Scientist: The target is the TRAM domain of Thermus thermophilus ribosomal protein uS12 methylthiotransferase RimO.

Target sequence: QRFVGKTLEVLVDELPEPGLAVGRTYRDSPGIDGVVYVETDGTVRVGERIPVRILRADTYDLHGVQA

Starting antibody Fv: VH: QVQLVQSGAEVKKPGSSVKVSCKASGGTSRRYGIGWVRQAPGQGLEWVGSVDRTLGTANYARKFQGRVTITADKSSNIAYMELTSLRFEDTAVYYCARFPLPDDDDDGDTPLGAFDVWGQGTTVTVSS VL: QSALTQPPSASGSPGQSVTISCTGTYNYIGGLFFVSWYQQHAGKVPKLMIFEVNKRPSGVPDRFSGSKSGNTASLTVSGLQAEDEADYYCSSYRFLKKKFVFGGGTKLTVL

A model of the two together, with the target as the first chain:
């Protein structure tokens, strides 16, 4: 909730399907316990750090789009 | 409260073009786009394309790429869909519908990724 | 063929619950959160019933609920009433691609 509308840097951990990445925020980001699900442009690689605009949050996870 | 009112029914010949208008009233400062969704007789809903009325950028379903142009006139609050090279299978009801876009004031309750307000539909009949 | 698959029909008796599925061709829906459901009575315009998988717009009765599991989203109509007889469509939106897609629709009959 507090991150909705903000852009966070996300480290990409995996690419489970085209256009979708799963990652985590910068490791010193307090209050984030889960993962960040990210809609991407399809060019992103595992290990890359990308800017992500957060659109919605649930109890543990964030959901956003590559900025 | 936003309302969408569309132009009236059209009867067109194959090979011609149609331009349908969609006027929004009941203004808001929130960003939104206008999508166009059609429904042939006895068939389901099919997305044609959309425009971000603030930026003016449009996106189209691949099926219609090259035959459709969707625009928005911010000053009049009217969006348009023009479909060219009409075929018999383009006979359908064409709806415009609003979809909210994220902005800085998003409170998490805005129905993102959804058509929350619909026009009344415009029947386009392609007939020789 | 639609990228979202729905059964063509569903039915139930008054007071029962009916669930309508909406399945993606990949694990697409499991990773995305912008699935919506629309009700359309014969000859009428569609009406938004559910957005973001499980949220109800104001004015939609709470007997309409949504969920997802894996690559399938579901609309459940509980306490089925005669006026629920309608066509129901699921839809998804990709924010980066700015593309909408609709399922093929499900005709719900109240017996």
């Amino acid at each position: 909730q507090r991150f909705v509308g903000k852009t966070l840097e996300v480290l990409v951990d995996e690419l489970p399907e085209p256009g979708l990445a799963v990652g985590r925020t910068y490791r010193d980001s307090p209050g984030i316990d889960g993962v960040v699900y990210v809609e991407t442009d399809g060019t992103v690689r595992v290990g890359e750090r990308i800017p992500v605009r957060i659109l919605r949050a649930d109890t543990y996870d964030l959901h956003g789009v590559q900025a | 409260q936003v309302q969408l009112v569309q132009s009236g029914a059209e009867v067109k010949k194959p090979g011609s073009s149609v331009k349908v208008s969609c006027k929004a009233s009941g203004g808001t400062s929130r960003r939104y786009g206008i999508g166009w969704v059609r429904q042939a007789p006895g068939q389901g809903l099919e997305w044609v394309g959309s425009v971000d009325r603030t930026l003016g950028t449009a996106n189209y379903a691949r099926k219609f790429q090259g035959r459709v142009t969707i625009t928005a006139d911010k000053s009049s609050n009217i969006a348009y869909m023009e479909l060219t090279s009409l075929r018999f299978e383009d006979t359908a009801v064409y709806y415009c519908a609003r979809f909210p876009l994220p902005d800085d004031d998003d409170d998490g309750d805005t129905p993102l990724g959804a058509f929350d307000v619909w026009g009344q539909g415009t029947t386009v009949t392609v007939s020789s | 063929q639609s990228a979202l698959t729905q059964p063509p029909s569903a039915s139930g008796s008054p007071g029962q619950s009916v669930t309508i599925s909406c399945t993606g061709t990949y694990n697409y829906i499991g990773g995305l959160f912008f699935v919506s459901w629309y009700q359309q009575h014969a000859g009428k315009v569609p009406k938004l019933m559910i957005f973001e998988v499980n949220k109800r717009p104001s004015g939609v009765p709470d007997r309409f609920s949504g969920s997802k599991s894996g690559n399938t989203a579901s609309l459940t109509v509980s306490g089925l009433q005669a006026e629920d007889e309608a066509d129901y469509y699921c839809s998804s939106y990709r924010f980066l691609k700015k593309k909408f897609v609709f399922g093929g629709g499900t005709k719900l009959t109240v017996l």

Colleague: Every structure and every effect on binding here is a computed prediction, not a measurement.

Scientist: I number each chain sequentially, with H: for heavy, L: for light and no prefix for the target. The first variant combines H:P102D, L:Y28E, L:F95Y and L:L96H. What happens?

Colleague: Beforehand, H:P102 rests on R53 and L:Y28 grazes E17. L:F95 touches L55 and V65, L:L96 touches E39, T40 and D41, and both hydrogen-bond to E39 through their backbones. The variant ranks worse, with no reliable pose. The new L:E28 might repel E17, but no mutation is isolated. The start remains our template, the best design so far.

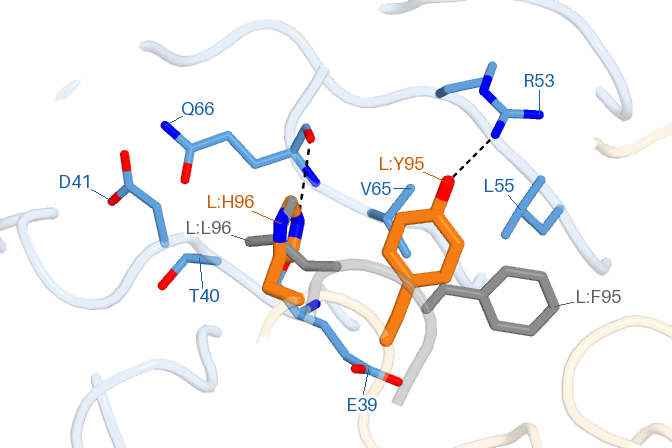
L:L96H and L:F95Y, with old side chains gray, new ones orange and target residues, including E39, L55 and V65, blue. In every panel, a dashed line is a polar contact in that particular model; the description keeps to bonds found in a majority of the models.

Scientist: What about H:G108F with L:F33L?

Colleague: H:G108 brushes R56, and L:F33 lies against H63. The pair ranks far worse and yields no trustworthy pose. Losing glycine's flexibility or the ring against H63 could be responsible.

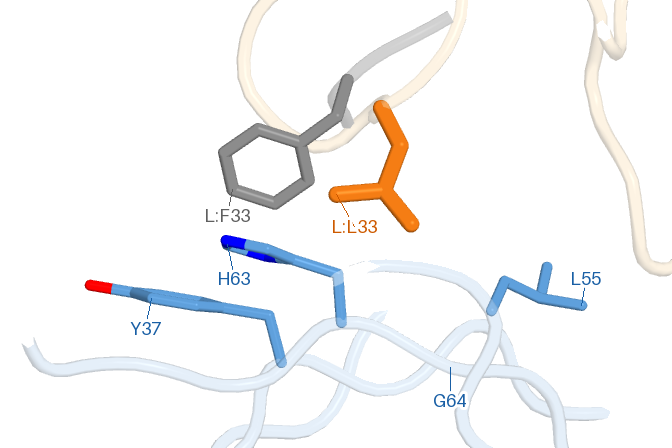
L:F33L near Y37, L55 and H63, with the variant laid onto the template's pose.

Scientist: And H:G108I with L:F95L?

Colleague: These replace the glycine beside R56 and the ring on L55 and V65. The variant underperforms in silico. Its placement is uncertain, so a stiffer heavy loop or poorer hydrophobic fit is only a guess.

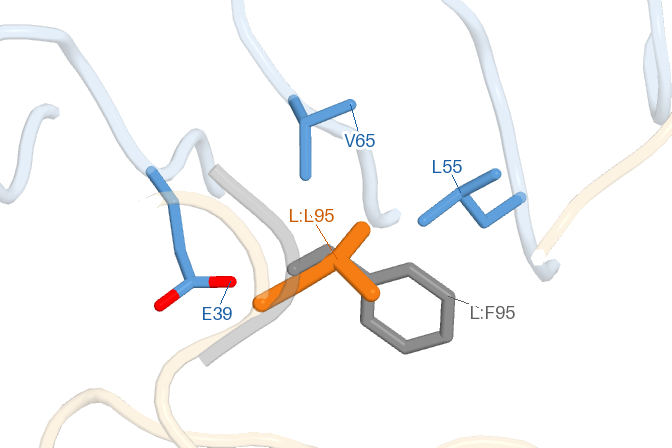
L:F95L beside E39, L55 and V65.

Scientist: How do H:D106G, L:Y28L, L:F33Y and L:F95I fare together?

Colleague: H:D106 forms a salt bridge with R56, while the light residues meet E17, H63 and the patch around L55. The combination ranks worse, without a dependable pose. Glycine cannot keep that bridge, which may contribute.

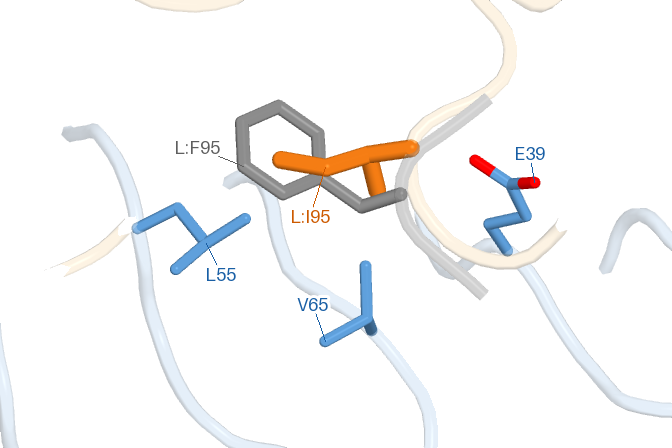
L:F95I with E39, L55 and V65.

Scientist: What comes of L:F34L and L:E52D?

Colleague: L:F34 sits on L55, and L:E52 pairs with the positive R56. The ranking is about the same, so the template stays. L:L34 has no stable contact, but L:D52 keeps the salt bridge, suggesting that a shorter acid can serve here.

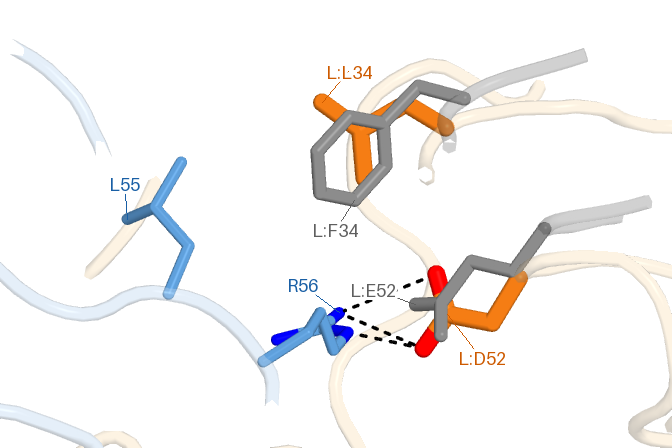
L:E52D and L:F34L beside L55 and R56.

Scientist: Suppose the mutations are L:Y28H and L:E52Y.

Colleague: The old residues supply a glancing touch on E17 and that same bridge to R56. This variant underperforms in silico. No convincing pose emerges, but tyrosine, unlike aspartate, gives up the negative charge, a plausible cost.

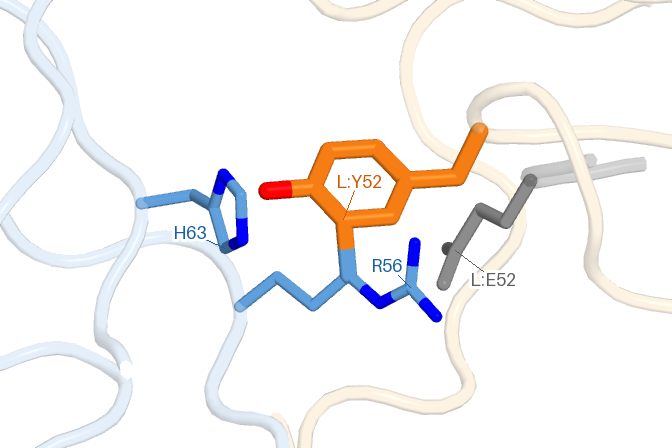
L:E52Y near R56 and H63.

Scientist: What about L:F33W with L:F95I?

Colleague: L:F33 contacts H63, and L:F95 covers L55 and V65. The variant ranks roughly level and is not kept. L:W33 spreads across Y37, R56 to D58 and D61 to H63, while L:I95 preserves the old packing and backbone bond to E39. Losses elsewhere, including the bond from L:N27 to E17, may offset the wider footprint.

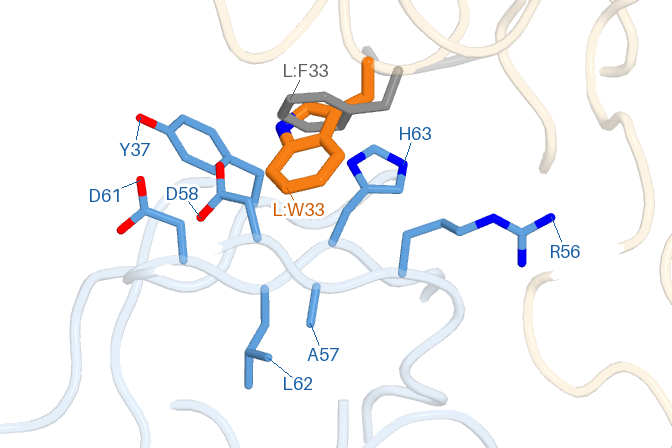
L:F33W among Y37, R56, D58 and H63.

Scientist: And H:G108E with L:Y28Q?

Colleague: The originals only skim R56 and E17, respectively. The ranking hardly moves, and the template stands. H:E108 reaches Q1 and the H:D107 backbone bonds to R56, but L:Q28 has no lasting contact, L:N27 loses its E17 bond and H:P102 leaves R53. Gains and losses seem to cancel.

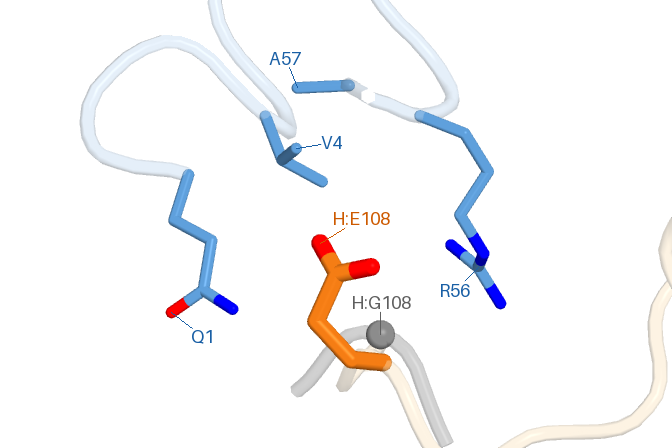
H:G108E with Q1, V4 and R56.

Scientist: How does H:L112R with L:F33N compare?

Colleague: H:L112 leans on R56, and L:F33 on H63. The variant ranks worse and cannot be placed reliably. Arginine might repel R56, and asparagine offers less packing surface than a ring.

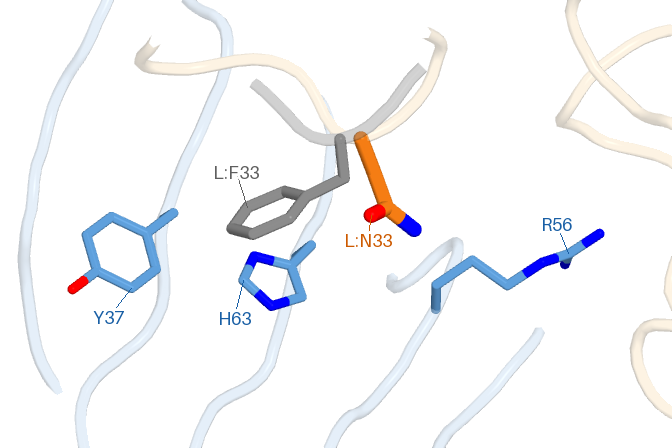
L:F33N near Y37, R56 and H63, with the variant superimposed on the template's pose.

Scientist: Take H:P102R, H:G108K, L:R94N and L:L96Y.

Colleague: The heavy positions neighbor R53 and R56, L:R94 touches E39, and L:L96 spans E39 to D41. This set underperforms heavily in silico. There is no credible pose, but adding positive charges near arginines while removing one near a glutamate looks unfavorable.

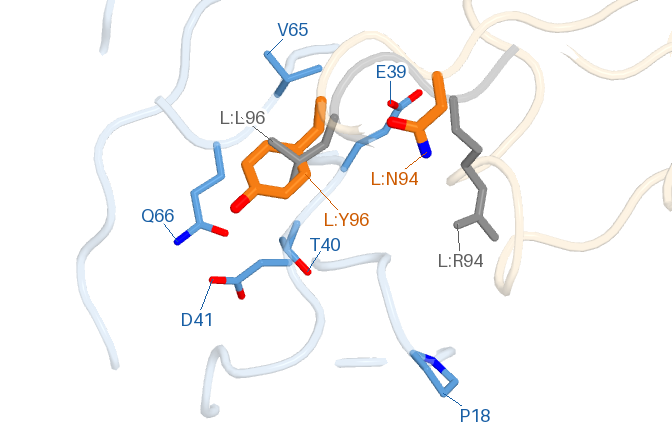
L:L96Y and L:R94N around E39, T40 and D41.

Scientist: What do H:D103Q and H:L112E do?

Colleague: H:D103 just reaches R53, and H:L112 lies along R56. The pair ranks worse, its pose unresolved. Variants with either charge at H:112 fall behind, so leucine's nonpolar packing may matter, though both carry another mutation.

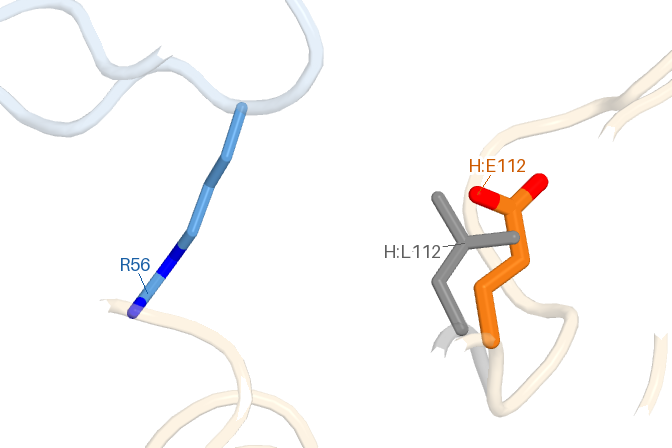
H:L112E beside R56.

Scientist: And L:F34W with L:F95H?

Colleague: Both phenylalanines touch L55, and L:F95 also meets V65 and E39. The variant outperforms the start in silico and becomes the template. L:W34 covers L55 and R56, while L:H95 keeps L55 and the backbone bond to E39. H:D104 gains a salt bridge to R53 as H:P102 leaves it. The broader ring and new charge pair may help, though neither mutation earns the credit alone.

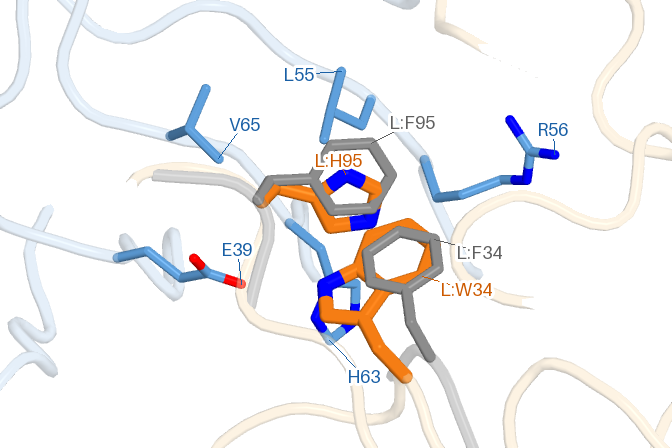
L:F95H and L:F34W with E39, L55, R56 and V65.

Scientist: On that template, what about H:G108E and L:I29L?

Colleague: The H:G108 backbone now bonds to R56, and L:I29 grazes E17. The result is about a tie, so neither is retained. H:E108 hydrogen-bonds to Q1, and L:L29 makes no consistent contact. H:D107 gains a backbone bond to R56 while H:D106 loses its bridge there, apparently an even trade.

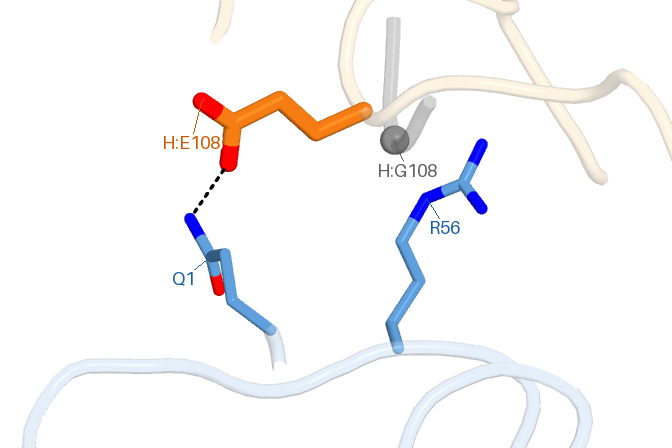
H:G108E near Q1 and R56.

Scientist: What if L:I29L comes with L:Y28S?

Colleague: L:I29 brushes E17, to which the L:Y28 backbone bonds. This pair ranks better, and both are carried forward. Those contacts persist, and L:R94 gains a salt bridge to E17. The smaller serine may let the loop settle differently, although it is not tested alone.

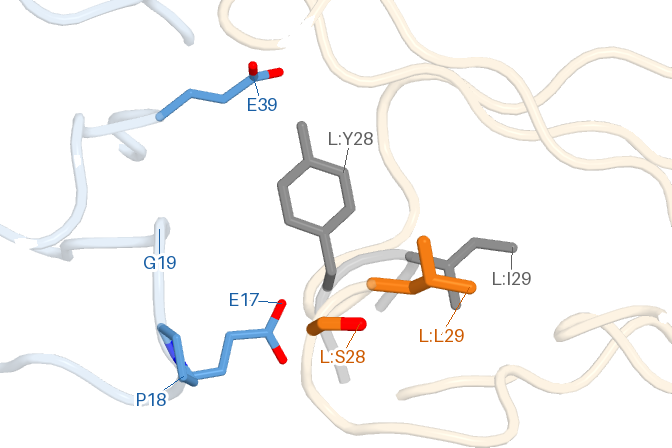
L:Y28S and L:I29L beside E17, P18 and G19.

Scientist: How about L:L29Y with L:Y93T?

Colleague: L:L29 lightly touches E17, as L:Y93 does E39. The variant underperforms in silico and is dropped. The pose shifts, with L:Y29 bonding to E14 and resting on P16, while L:T93 holds no contact. L:W34 leaves L55, and L:R94 and L:H95 lose their hold on E39, which probably outweighs the new contacts.

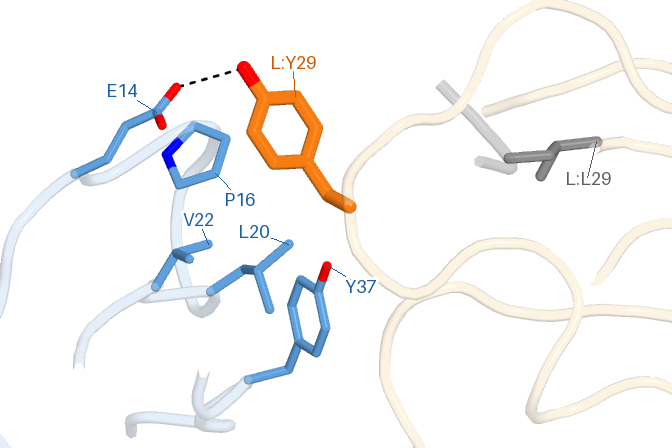
L:L29Y near E14, P16 and L20, with the old binder laid onto the new pose.

Scientist: Consider H:G108E, L:Y26A, L:G30A and L:F33M.

Colleague: The H:G108 backbone bonds to R56, L:Y26 has no stable partner, L:G30 skims L20, and L:F33 rests on R56 and H63. The variant ranks better and becomes the template. L:A30 bonds to E17 through its backbone and touches L20, while L:M33 lies against L20 and Y37. L:N27 and L:L29 also gain contacts with E17. H:E108 only grazes R56, L:A26 stays unengaged, and the salt bridges from H:D106 and L:R94 disappear. A closer fit around E17 and L20 is the likely benefit, but the credit belongs to the set.

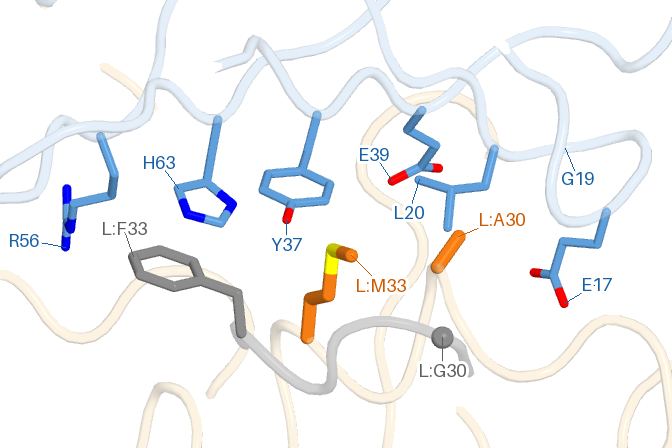
L:F33M and L:G30A with E17, L20 and Y37.

Scientist: What follows from H:L55S and L:R94K?

Colleague: H:L55 has no regular target contact, and L:R94 lies against E39. The variant ranks far worse, leaving the template unchanged. H:S55 remains unengaged, L:K94 scarcely reaches E39, and the backbone bonds from L:N27, L:S28 and L:L29 to E17 vanish. Arginine's shape may matter beyond its charge, though an indirect effect of H:L55S is possible.

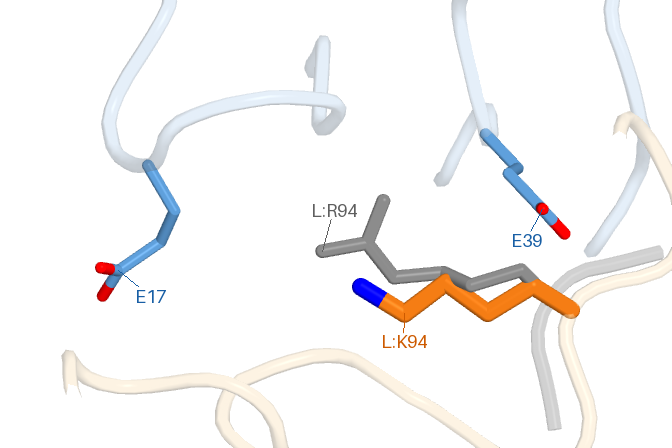
L:R94K near E17 and E39.

Scientist: And H:P100Y with L:W34F?

Colleague: H:P100 makes no lasting target contact, whereas L:W34 spans L55, R56 and H63. This pair underperforms by a wide margin in silico. L:F34 keeps only L55, H:Y100 finds no partner, and the same backbone bonds to E17 are lost. The smaller ring may support the pose less well, or replacing proline may reshape the heavy loop.

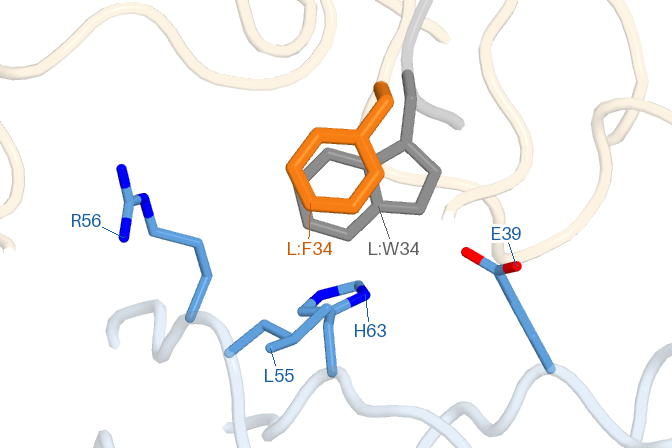
L:W34F beside L55, R56 and H63.

Scientist: Which design comes out best overall?

Colleague: The template carrying H:G108E, L:Y26A, L:Y28S, L:I29L, L:G30A, L:F33M, L:F34W and L:F95H. It ranks far better than the start, with moderate confidence in its predicted interface.

Final sequence: VH: QVQLVQSGAEVKKPGSSVKVSCKASGGTSRRYGIGWVRQAPGQGLEWVGSVDRTLGTANYARKFQGRVTITADKSSNIAYMELTSLRFEDTAVYYCARFPLPDDDDDEDTPLGAFDVWGQGTTVTVSS VL: QSALTQPPSASGSPGQSVTISCTGTANSLAGLMWVSWYQQHAGKVPKLMIFEVNKRPSGVPDRFSGSKSGNTASLTVSGLQAEDEADYYCSSYRHLKKKFVFGGGTKLTVL

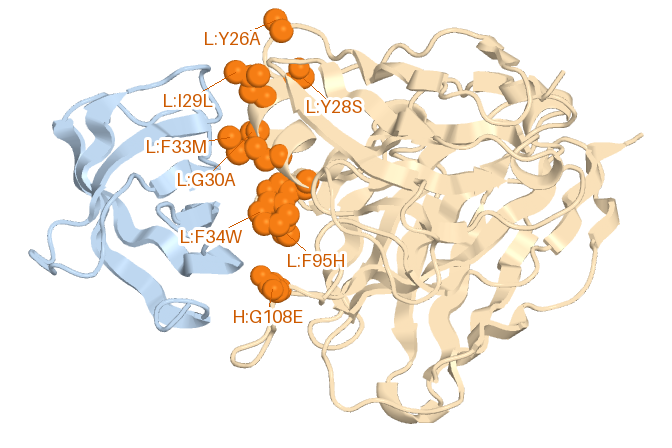
The whole final complex, with the target pale blue, the binder pale orange and side chains that differ from the start as orange spheres.

Scientist: So what does this target want from a binder?

Colleague: The predictions favor a light loop whose backbone, from L:27 to L:30, hydrogen-bonds to E17. The best version has small residues at L:28 and L:30, leucine at L:29, and methionine at L:33 against L20 and Y37. They also favor tryptophan at L:34 across L55, R56 and H63, and arginine at L:94 against E39. L:H95 and L:L96 add backbone bonds to E39 and together cover L55 and V65, although L:95 accepts more than one side chain.

Around the target's arginines, the modelled preference is for acids, H:D104 facing R53 and glutamate or aspartate at L:52 facing R56, with nonpolar H:L112 alongside. The predictions argue against new positive charges there, either charge at H:112, bulky hydrophobic residues at H:108, tyrosine at L:29, and even conservative swaps of L:R94 or L:W34 in the final design. Because every variant combines mutations, each of these preferences remains an inference.